# Designing a minibinder against a toprim domain-containing protein

The target is a toprim domain-containing protein from Methylococcaceae.

Target sequence: MPGGGLAGLFWWIGAKTEKVLIAEGFATAATLHEESGYRVYVAFTANNLMAVGRIVREKLPDAEIVFCADNDTQTPGNPGLTKATGAAEAVGGSVTVPPIHGDFNDYSAYLKGLDHDAEE

Starting binder sequence: MSKEEIKKEIEKLRKEIIKFNSDLIDLVDDYQDDPKRQKSAQKILMKAIFLLLNIDNNDLEVTLKELKEIHKELKEMKKEHEKEIKEKEKKKKQ

Here is the predicted structure of the unmutated complex.
């Protein structure tokens, strides 16, 4: 197992579901679970996405696994997306990113801001 | 203990905690609709995660002491779980 503090450790939110999500940050994962109802695994760092993904695939050979990557358009190489893409390829999963800069928690807040004028 | 001996012991405990992390989610999934056990198990695991997240910022001797305590708690949980499985198997035979 690779060195480093958290390699292979993870947190999770929600009961087991047939489609599962993997996110880097805890706040992002909480938002994803609230919005989707799917089980969300938390890797804590981009470098841990691969190790967590491999554990999840080993336990759930048939699950749909989606890495919900941070979209850091302001950092060269977009390291969250890059690490998530590599992890997805390794485990036969897929990647999604928010369509704006940031994480899915940022995207959820952005959407709520747009809907605020229509809701009380 | 020297710093190198402490680091080696911490790495040994980290590997055991990683294995327990993997085993723990299986236990939680097997006990569907048992939120009390799930919450208790996740609290113990969260302690280990925060210690390992801050390993470079913490005193190594304090980190080792706390990881040993967490490892002891995890072992106790595993023993309690195994006991509960045996009781369920007895009811199934009855």

The structures and binding effects described here may be plausible, but all were computed and none was measured.

## Variant 1

Asp29→Glu, in the binder's first helix, lowered predicted affinity. Asp29 had formed a salt bridge with target Arg39 and rested against target Lys16. Glutamate kept the charge but added a methylene, and the variant could not be placed reliably on the target. Charge alone was evidently not enough, suggesting that side-chain length mattered. The starting design was retained.

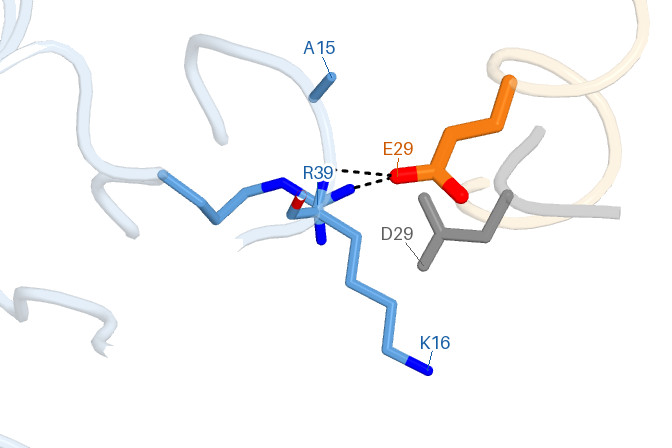
Asp29→Glu near target Ala15, Lys16 and Arg39, with the old side chain in gray, the new one in orange and target residues in blue. Each close-up shows one of several predicted models, with close polar atoms joined by dashes; a bond that most other predictions lack is treated as absent in the text.

## Variant 2

With Asp59→Pro, in a binder loop, predicted affinity increased. Neither residue made a lasting contact with the target, so the interface did not explain the gain. Proline restricts backbone motion and may have steadied the loop. This became the best design so far.

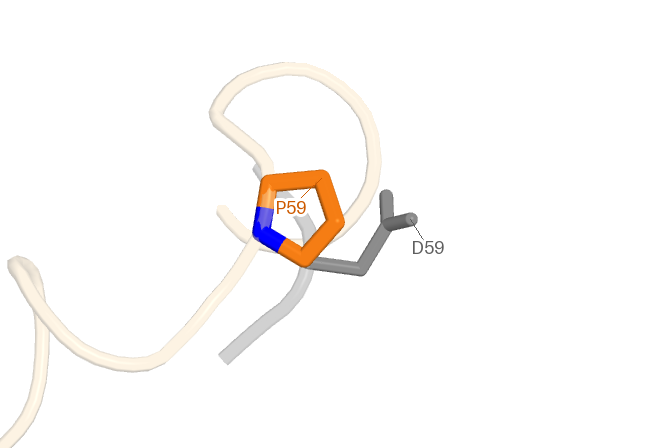
Asp59→Pro in the binder, with no target residue close enough to be drawn.

## Variant 3

Ser22→Pro/Leu45→Met/Ile49→Val strengthened the modelled interaction, and all three mutations were carried forward. In the first helix, Pro22 gave up serine's hydrogen bonds to target Lys59 and only grazed that residue and Ile55. In the second helix, Met45 reached target Leu9 and Trp12, whereas leucine had made no consistent contact. Val49 kept isoleucine's contacts with target Leu9 and Phe44 and added Leu6.

Binder Asn21 also shifted its hydrogen bonding from the backbone of target Phe10 to that of Ala7 and Gly8. Broader hydrophobic packing may have outweighed the lost bonds, but no single mutation could be credited.

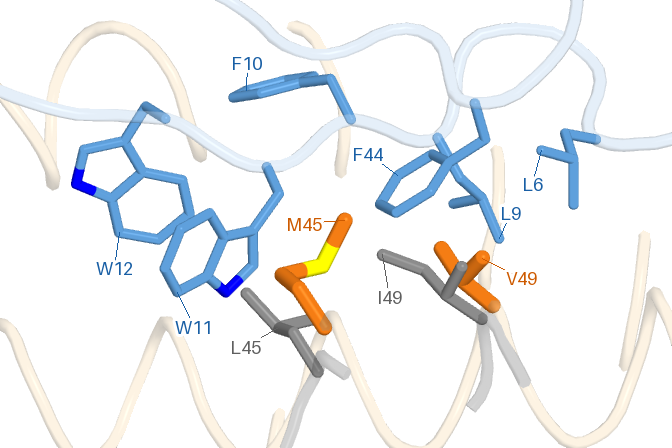
Ile49→Val and Leu45→Met with target Leu6, Leu9, Phe10, Trp11, Trp12 and Phe44.

## Variant 4

Predicted affinity fell sharply with Leu24→Pro/Asp29→Glu/Gln32→Glu, and the variant was discarded. Binder Leu24 had lain against target Phe10 and Trp12, while the loop residue Gln32 had touched target Ala15 and Lys16 and hydrogen-bonded to the latter's backbone. No dependable binding arrangement emerged after the changes. Glu29 had already been unfavorable alone, and a proline at position 24 may have added to the damage by distorting the first helix.

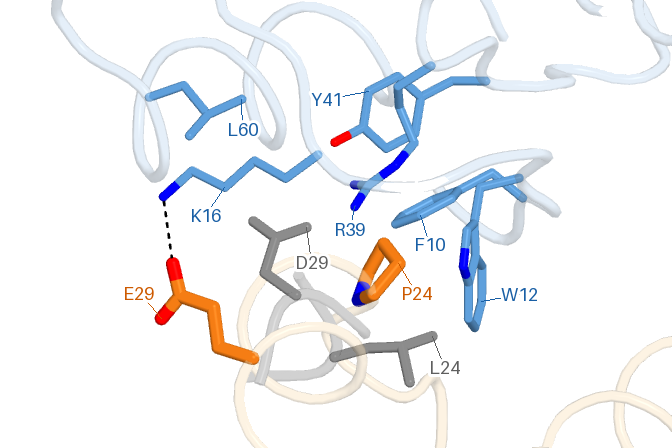
Leu24→Pro and Asp29→Glu near target Phe10, Trp12, Lys16 and Arg39.

## Variant 5

Ile25→Val/Gln32→Pro/Leu52→Met/Leu53→Met gave higher predicted affinity and became the best design so far. Ile25, in the binder's first helix, had touched target Phe10, Tyr41, Ile55 and Lys59; the smaller valine settled against Phe10 and Trp12. Pro32 lost glutamine's contacts altogether. In the second helix, Met52 met target Leu9 more fully than leucine had, and Met53 preserved the contact with Leu6.

Binder Asn21 returned its hydrogen bond to the backbone of target Phe10, and Pro22 also came against that residue. The mutations may together have seated the binder better around the target's aromatic side chains.

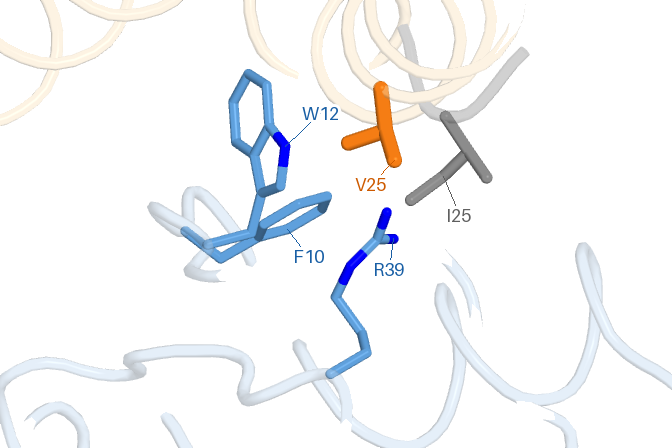
Ile25→Val with target Phe10, Trp12 and Arg39, the old binder laid onto the new pose.

## Variant 6

The modelled interaction became much weaker with Lys7→Asp/Leu24→Phe/Val28→Ile/Met45→Trp, so none was kept. Binder position 7 stayed clear of the target. Phe24, like leucine, only brushed target Trp12, and Ile28 kept valine's contact with it. Trp45 added target Trp11 to methionine's partners, Leu9 and Trp12, while binder Pro22 lost Phe10. Enlarging three side chains around Trp12 may have crowded the site despite the added contact.

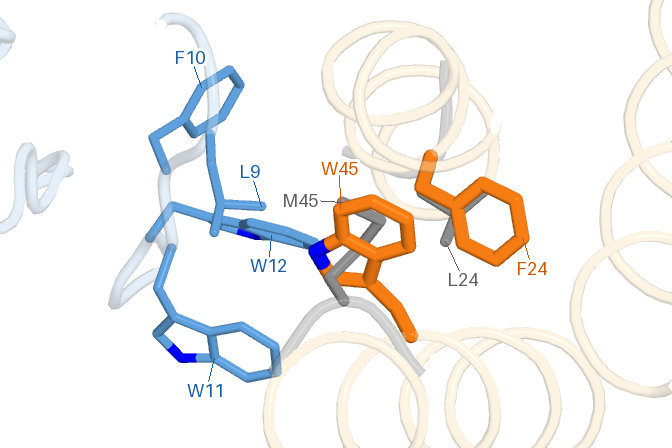
Met45→Trp and Leu24→Phe with target Leu9, Phe10, Trp11 and Trp12.

## Variant 7

Arg14→Tyr/Leu24→Glu/Met46→Ile/Met52→Phe caused a large decrease in predicted affinity and was dropped. Binder Arg14 had hydrogen-bonded to the backbone of target Gly4 and Gly5. Met46 had rested on target Trp11 and Phe44, and Met52 on Leu9. The variant's position on the target was uncertain, so the cause could not be traced. Losing arginine's hydrogen-bond donors, placing a charge at hydrophobic position 24 and replacing flexible methionines with stiffer shapes could each have contributed.

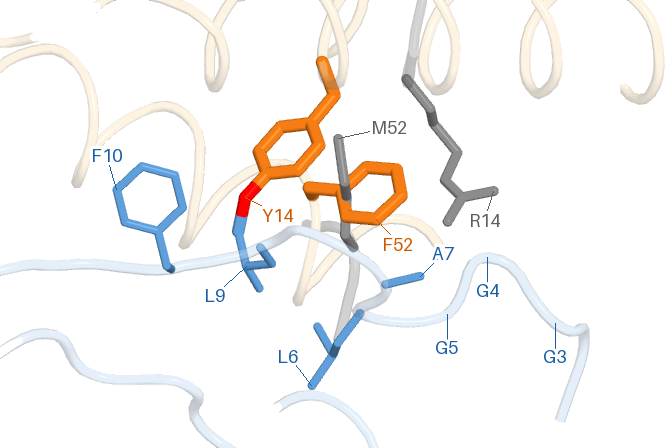
Arg14→Tyr and Met52→Phe near target Gly4, Gly5, Leu6, Ala7 and Leu9.

## Variant 8

For Pro22→Lys/Asp29→Ser/Ala48→Ser, predicted affinity was far lower, and the best design so far stood. Binder Pro22 had fitted against target Phe10, Ile55 and Lys59, and Ala48 had just reached Leu9. No reliable complex was obtained for the variant. Lysine might have been repelled by target Lys59, Ser29 could not form a salt bridge with Arg39, and Ser48 put a hydroxyl at a nonpolar site. Their separate effects remained unknown.

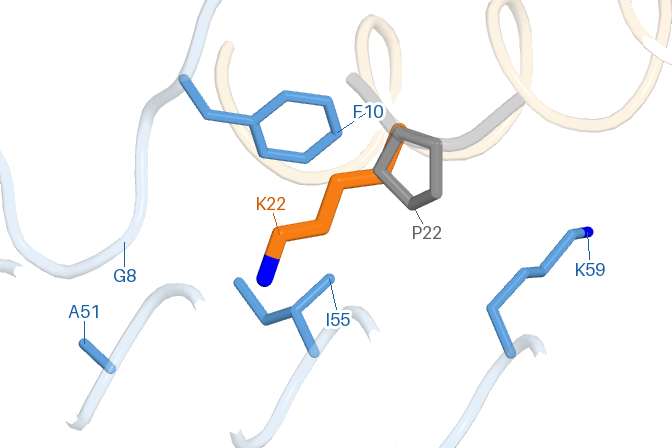
Pro22→Lys near target Phe10, Ile55 and Lys59, the variant laid onto the earlier design's pose.

## Variant 9

Asn21→Gln left predicted affinity essentially unchanged and was not adopted. The longer amide kept the contacts with target Leu9 and Phe10, including the hydrogen bond to the Phe10 backbone, and added a bond to the backbone of Gly8. However, binder Pro22 lost contact with target Phe10 and Ile55. The extra hydrogen bond may have been offset by poorer packing next door.

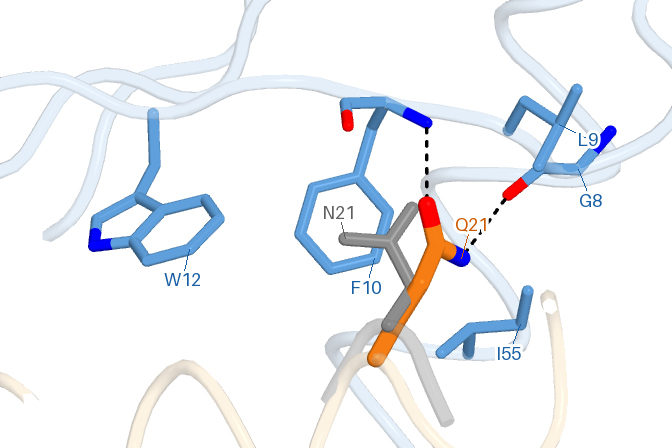
Asn21→Gln with target Gly8, Leu9, Phe10, Trp12 and Ile55.

## Variant 10

Asn21→Gln/Ser40→Ala/Met46→Gln weakened the modelled interaction and was set aside. Gln21 behaved as it had alone, and binder position 40 had no regular partner on the target before or after. Gln46 kept methionine's contact with target Trp11 but lost Phe44. Because Gln21 had been neutral and position 40 lay outside the interface, position 46 was the likeliest source of the loss.

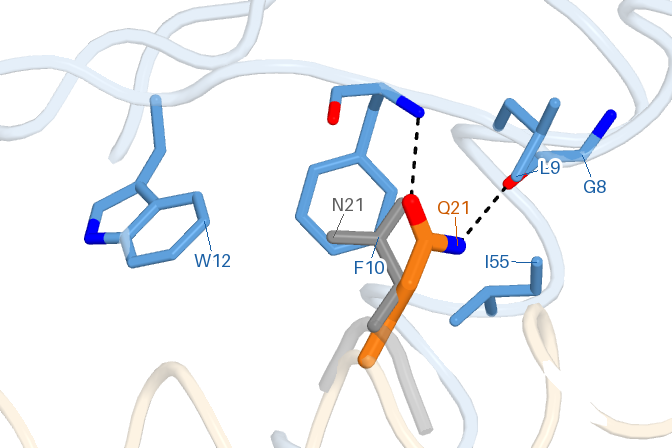
Asn21→Gln in this variant, with target Gly8, Leu9, Phe10, Trp12 and Ile55.

## Variant 11

Met46→Gln alone decreased predicted affinity, so methionine stayed. Glutamine again touched target Trp11 but not Phe44, and binder Gln42 lost its hydrogen bond to the backbone of target Trp12. Glutamine is similar to methionine in length, but its polar amide was probably a poorer match for the aromatic surface. This mutation could account for the previous result.

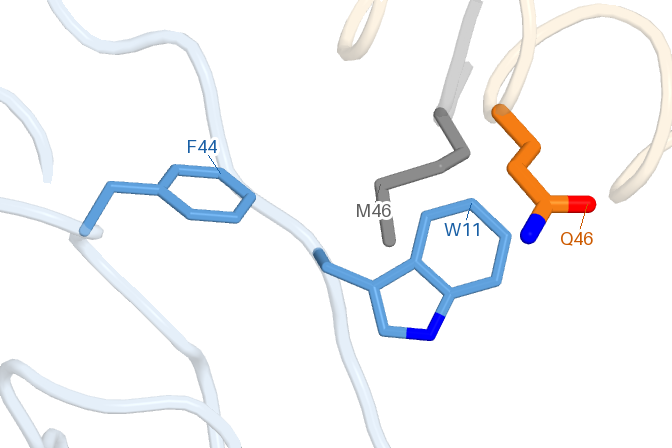
Met46→Gln with target Trp11 and Phe44.

## Variant 12

With Leu24→Phe, predicted affinity was much lower, and leucine was retained. Both side chains made only glancing contact with target Trp12. Elsewhere, binder Asn21 lost target Leu9 and Gln42 lost its backbone hydrogen bond to Trp12, although some contacts appeared near the target's N-terminus. The ring may have disturbed how the binder's helices sat together. It could by itself explain the loss in variant 6.

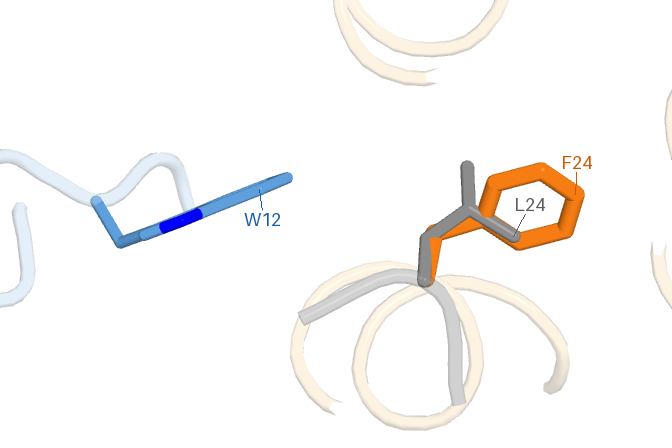
Leu24→Phe beside target Trp12.

## Variant 13

Asp56→His, in the binder's second helix, made the modelled interaction far weaker and was not kept. Aspartate had lightly touched target Met1 and Pro2, whereas histidine had no persistent partner. Such marginal contacts did not explain so large an effect. The negative charge may have complemented the target's N-terminus or stabilized the binder itself.

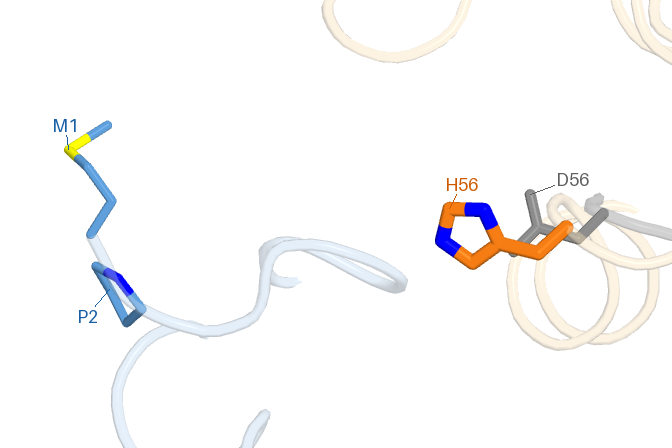
Asp56→His near target Met1 and Pro2.

## Variant 14

Predicted affinity increased with Ala48→Val, which gave a new best design so far. From the second helix, alanine had scarcely reached target Leu9, while valine made full contact. Its extra methyl groups probably filled a small hydrophobic gap. Binder Arg14 also gained a hydrogen bond to the backbone of target Ala7, though a few contacts were lost, including that of binder Val28 with target Trp12.

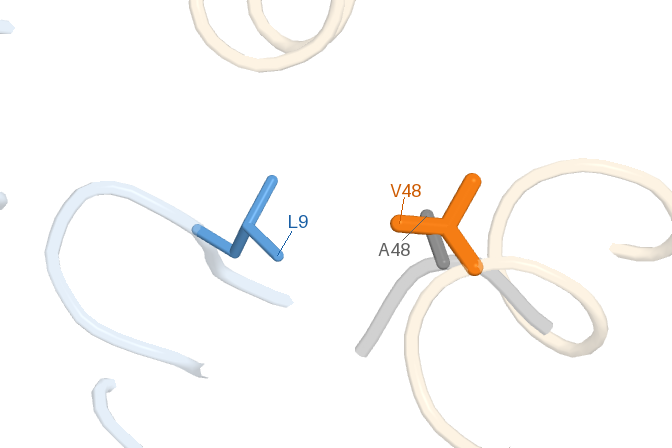
Ala48→Val beside target Leu9.

## Variant 15

Pro22→Trp/Val25→Gln/Gln42→Ile/Val48→Tyr lowered predicted affinity greatly, and the variant was abandoned. Trp22 added target Tyr41 and Val56 to proline's contacts. Gln25 hydrogen-bonded to target Arg39 and Tyr41 but left Phe10, and Tyr48 kept Leu9 while bonding to the Gly5 backbone.

Against these gains, Ile42 lost glutamine's packing and hydrogen bond with target Trp12. Binder Ala41 and Met45 also lost Trp12, and the salt bridge from binder Asp26 to target Lys59 disappeared. The larger side chains may have gained new partners at the expense of more valuable ones.

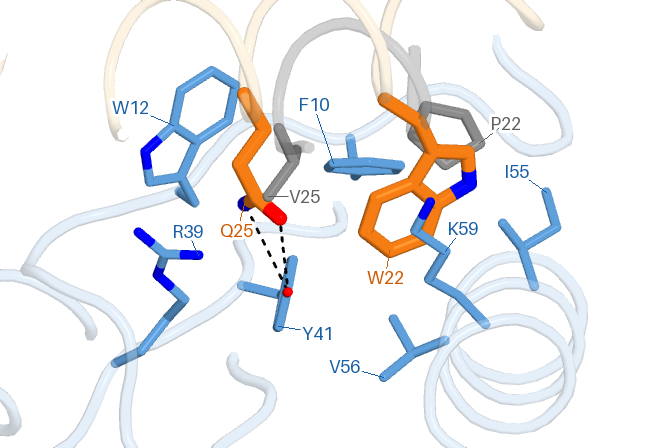
Pro22→Trp and Val25→Gln with target Phe10, Trp12, Arg39, Tyr41, Ile55, Val56 and Lys59.

## Variant 16

Asp29→Gln brought a steep decrease in predicted affinity, so aspartate remained. It had paired with target Arg39 and touched Lys16, whereas the glutamine variant had no trustworthy placement. Glutamine is both longer and uncharged. Together with the glutamate result, this suggested that the site needed aspartate's short reach as well as its charge.

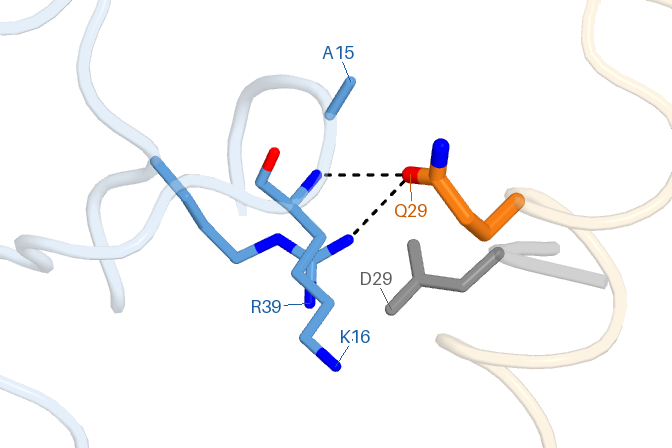
Asp29→Gln near target Ala15, Lys16 and Arg39.

## Variant 17

The modelled interaction got weaker with Gln42→Glu, which was not carried forward. Glutamine, in the binder's second helix, had lain against target Trp11 and Trp12 and hydrogen-bonded to the Trp12 backbone. Glutamate kept only Trp11, and binder Met45 also lost Trp12. A carboxylate has nearly the shape of an amide but cannot donate a hydrogen bond, which may explain why neither it nor isoleucine preserved this link.

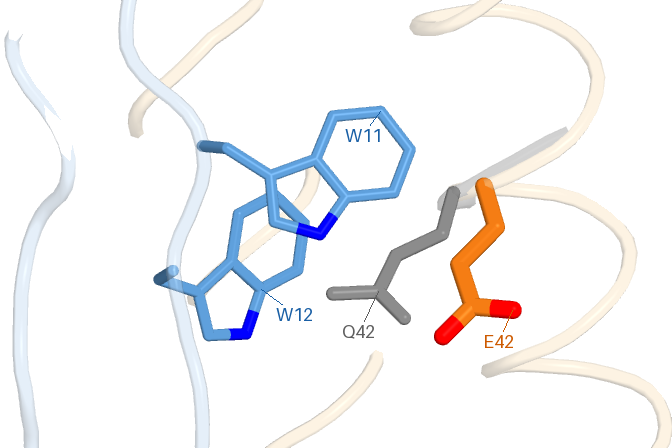
Gln42→Glu with target Trp11 and Trp12.

## Variant 18

Asn21→Leu gave lower predicted affinity, and asparagine was kept. Leucine touched target Leu9 and Phe10 but could not hydrogen-bond to the Phe10 backbone. Since glutamine had preserved that bond with no net penalty, an amide appeared more useful here than extra hydrophobic surface.

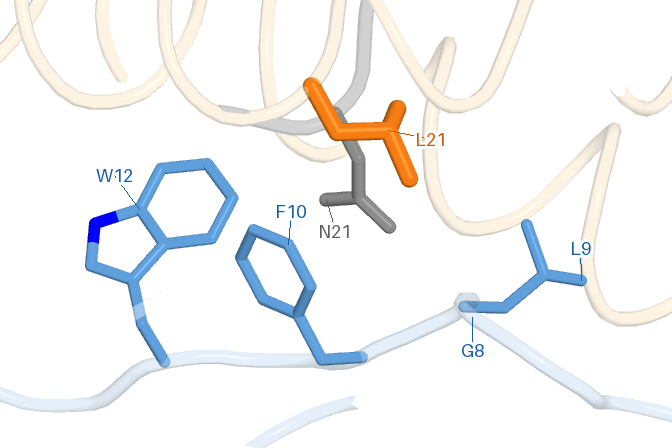
Asn21→Leu with target Gly8, Leu9, Phe10 and Trp12.

## The final design

Variant 14 was the best overall, with much higher predicted affinity than the starting design and a confidently modelled interface. It carried Ser22→Pro/Ile25→Val/Gln32→Pro/Leu45→Met/Ala48→Val/Ile49→Val/Leu52→Met/Leu53→Met/Asp59→Pro.

Final binder sequence: MSKEEIKKEIEKLRKEIIKFNPDLVDLVDDYPDDPKRQKSAQKIMMKVVFLMMNIDNNPLEVTLKELKEIHKELKEMKKEHEKEIKEKEKKKKQ

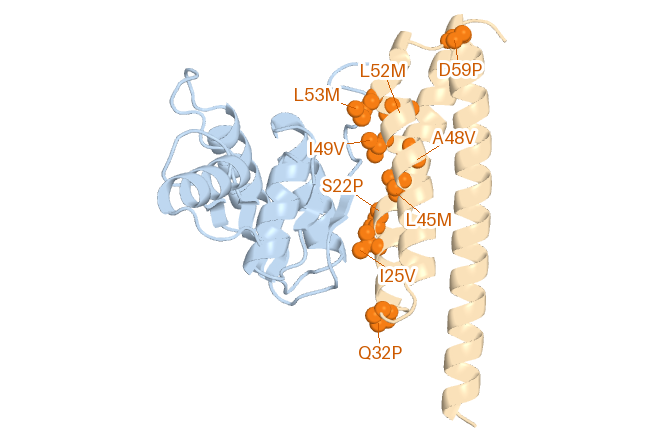
The final complex, with the target in pale blue, the binder in pale orange and side chains that differ from the start as orange spheres.

## What the predictions favored

The predictions favored modest nonpolar side chains around the target's Leu6, Leu9, Phe10, Trp11, Trp12 and Phe44. The binder's first helix supplied Ile18, Pro22 and Val25, and its second supplied Ala41, Met45, Met46, Val48, Val49, Met52 and Met53. Single mutations supported valine over alanine at position 48 and methionine over glutamine at 46; the other interface gains came in groups.

Polar groups were favored where they had specific partners. Binder positions 21 and 42 suited amides that hydrogen-bonded to the backbone of target Phe10 and Trp12, and position 29 suited a short acid paired with target Arg39. Binder Arg14 bonded to the target's Ala7 backbone and Asp26 paired with target Lys59, though neither was tested alone.

The predictions argued against lengthening or neutralizing binder Asp29, removing the amides at 21 and 42, and introducing glutamine at 46, phenylalanine at 24 or histidine at 56. Combinations of bulky substitutions also fared poorly, even when they added contacts.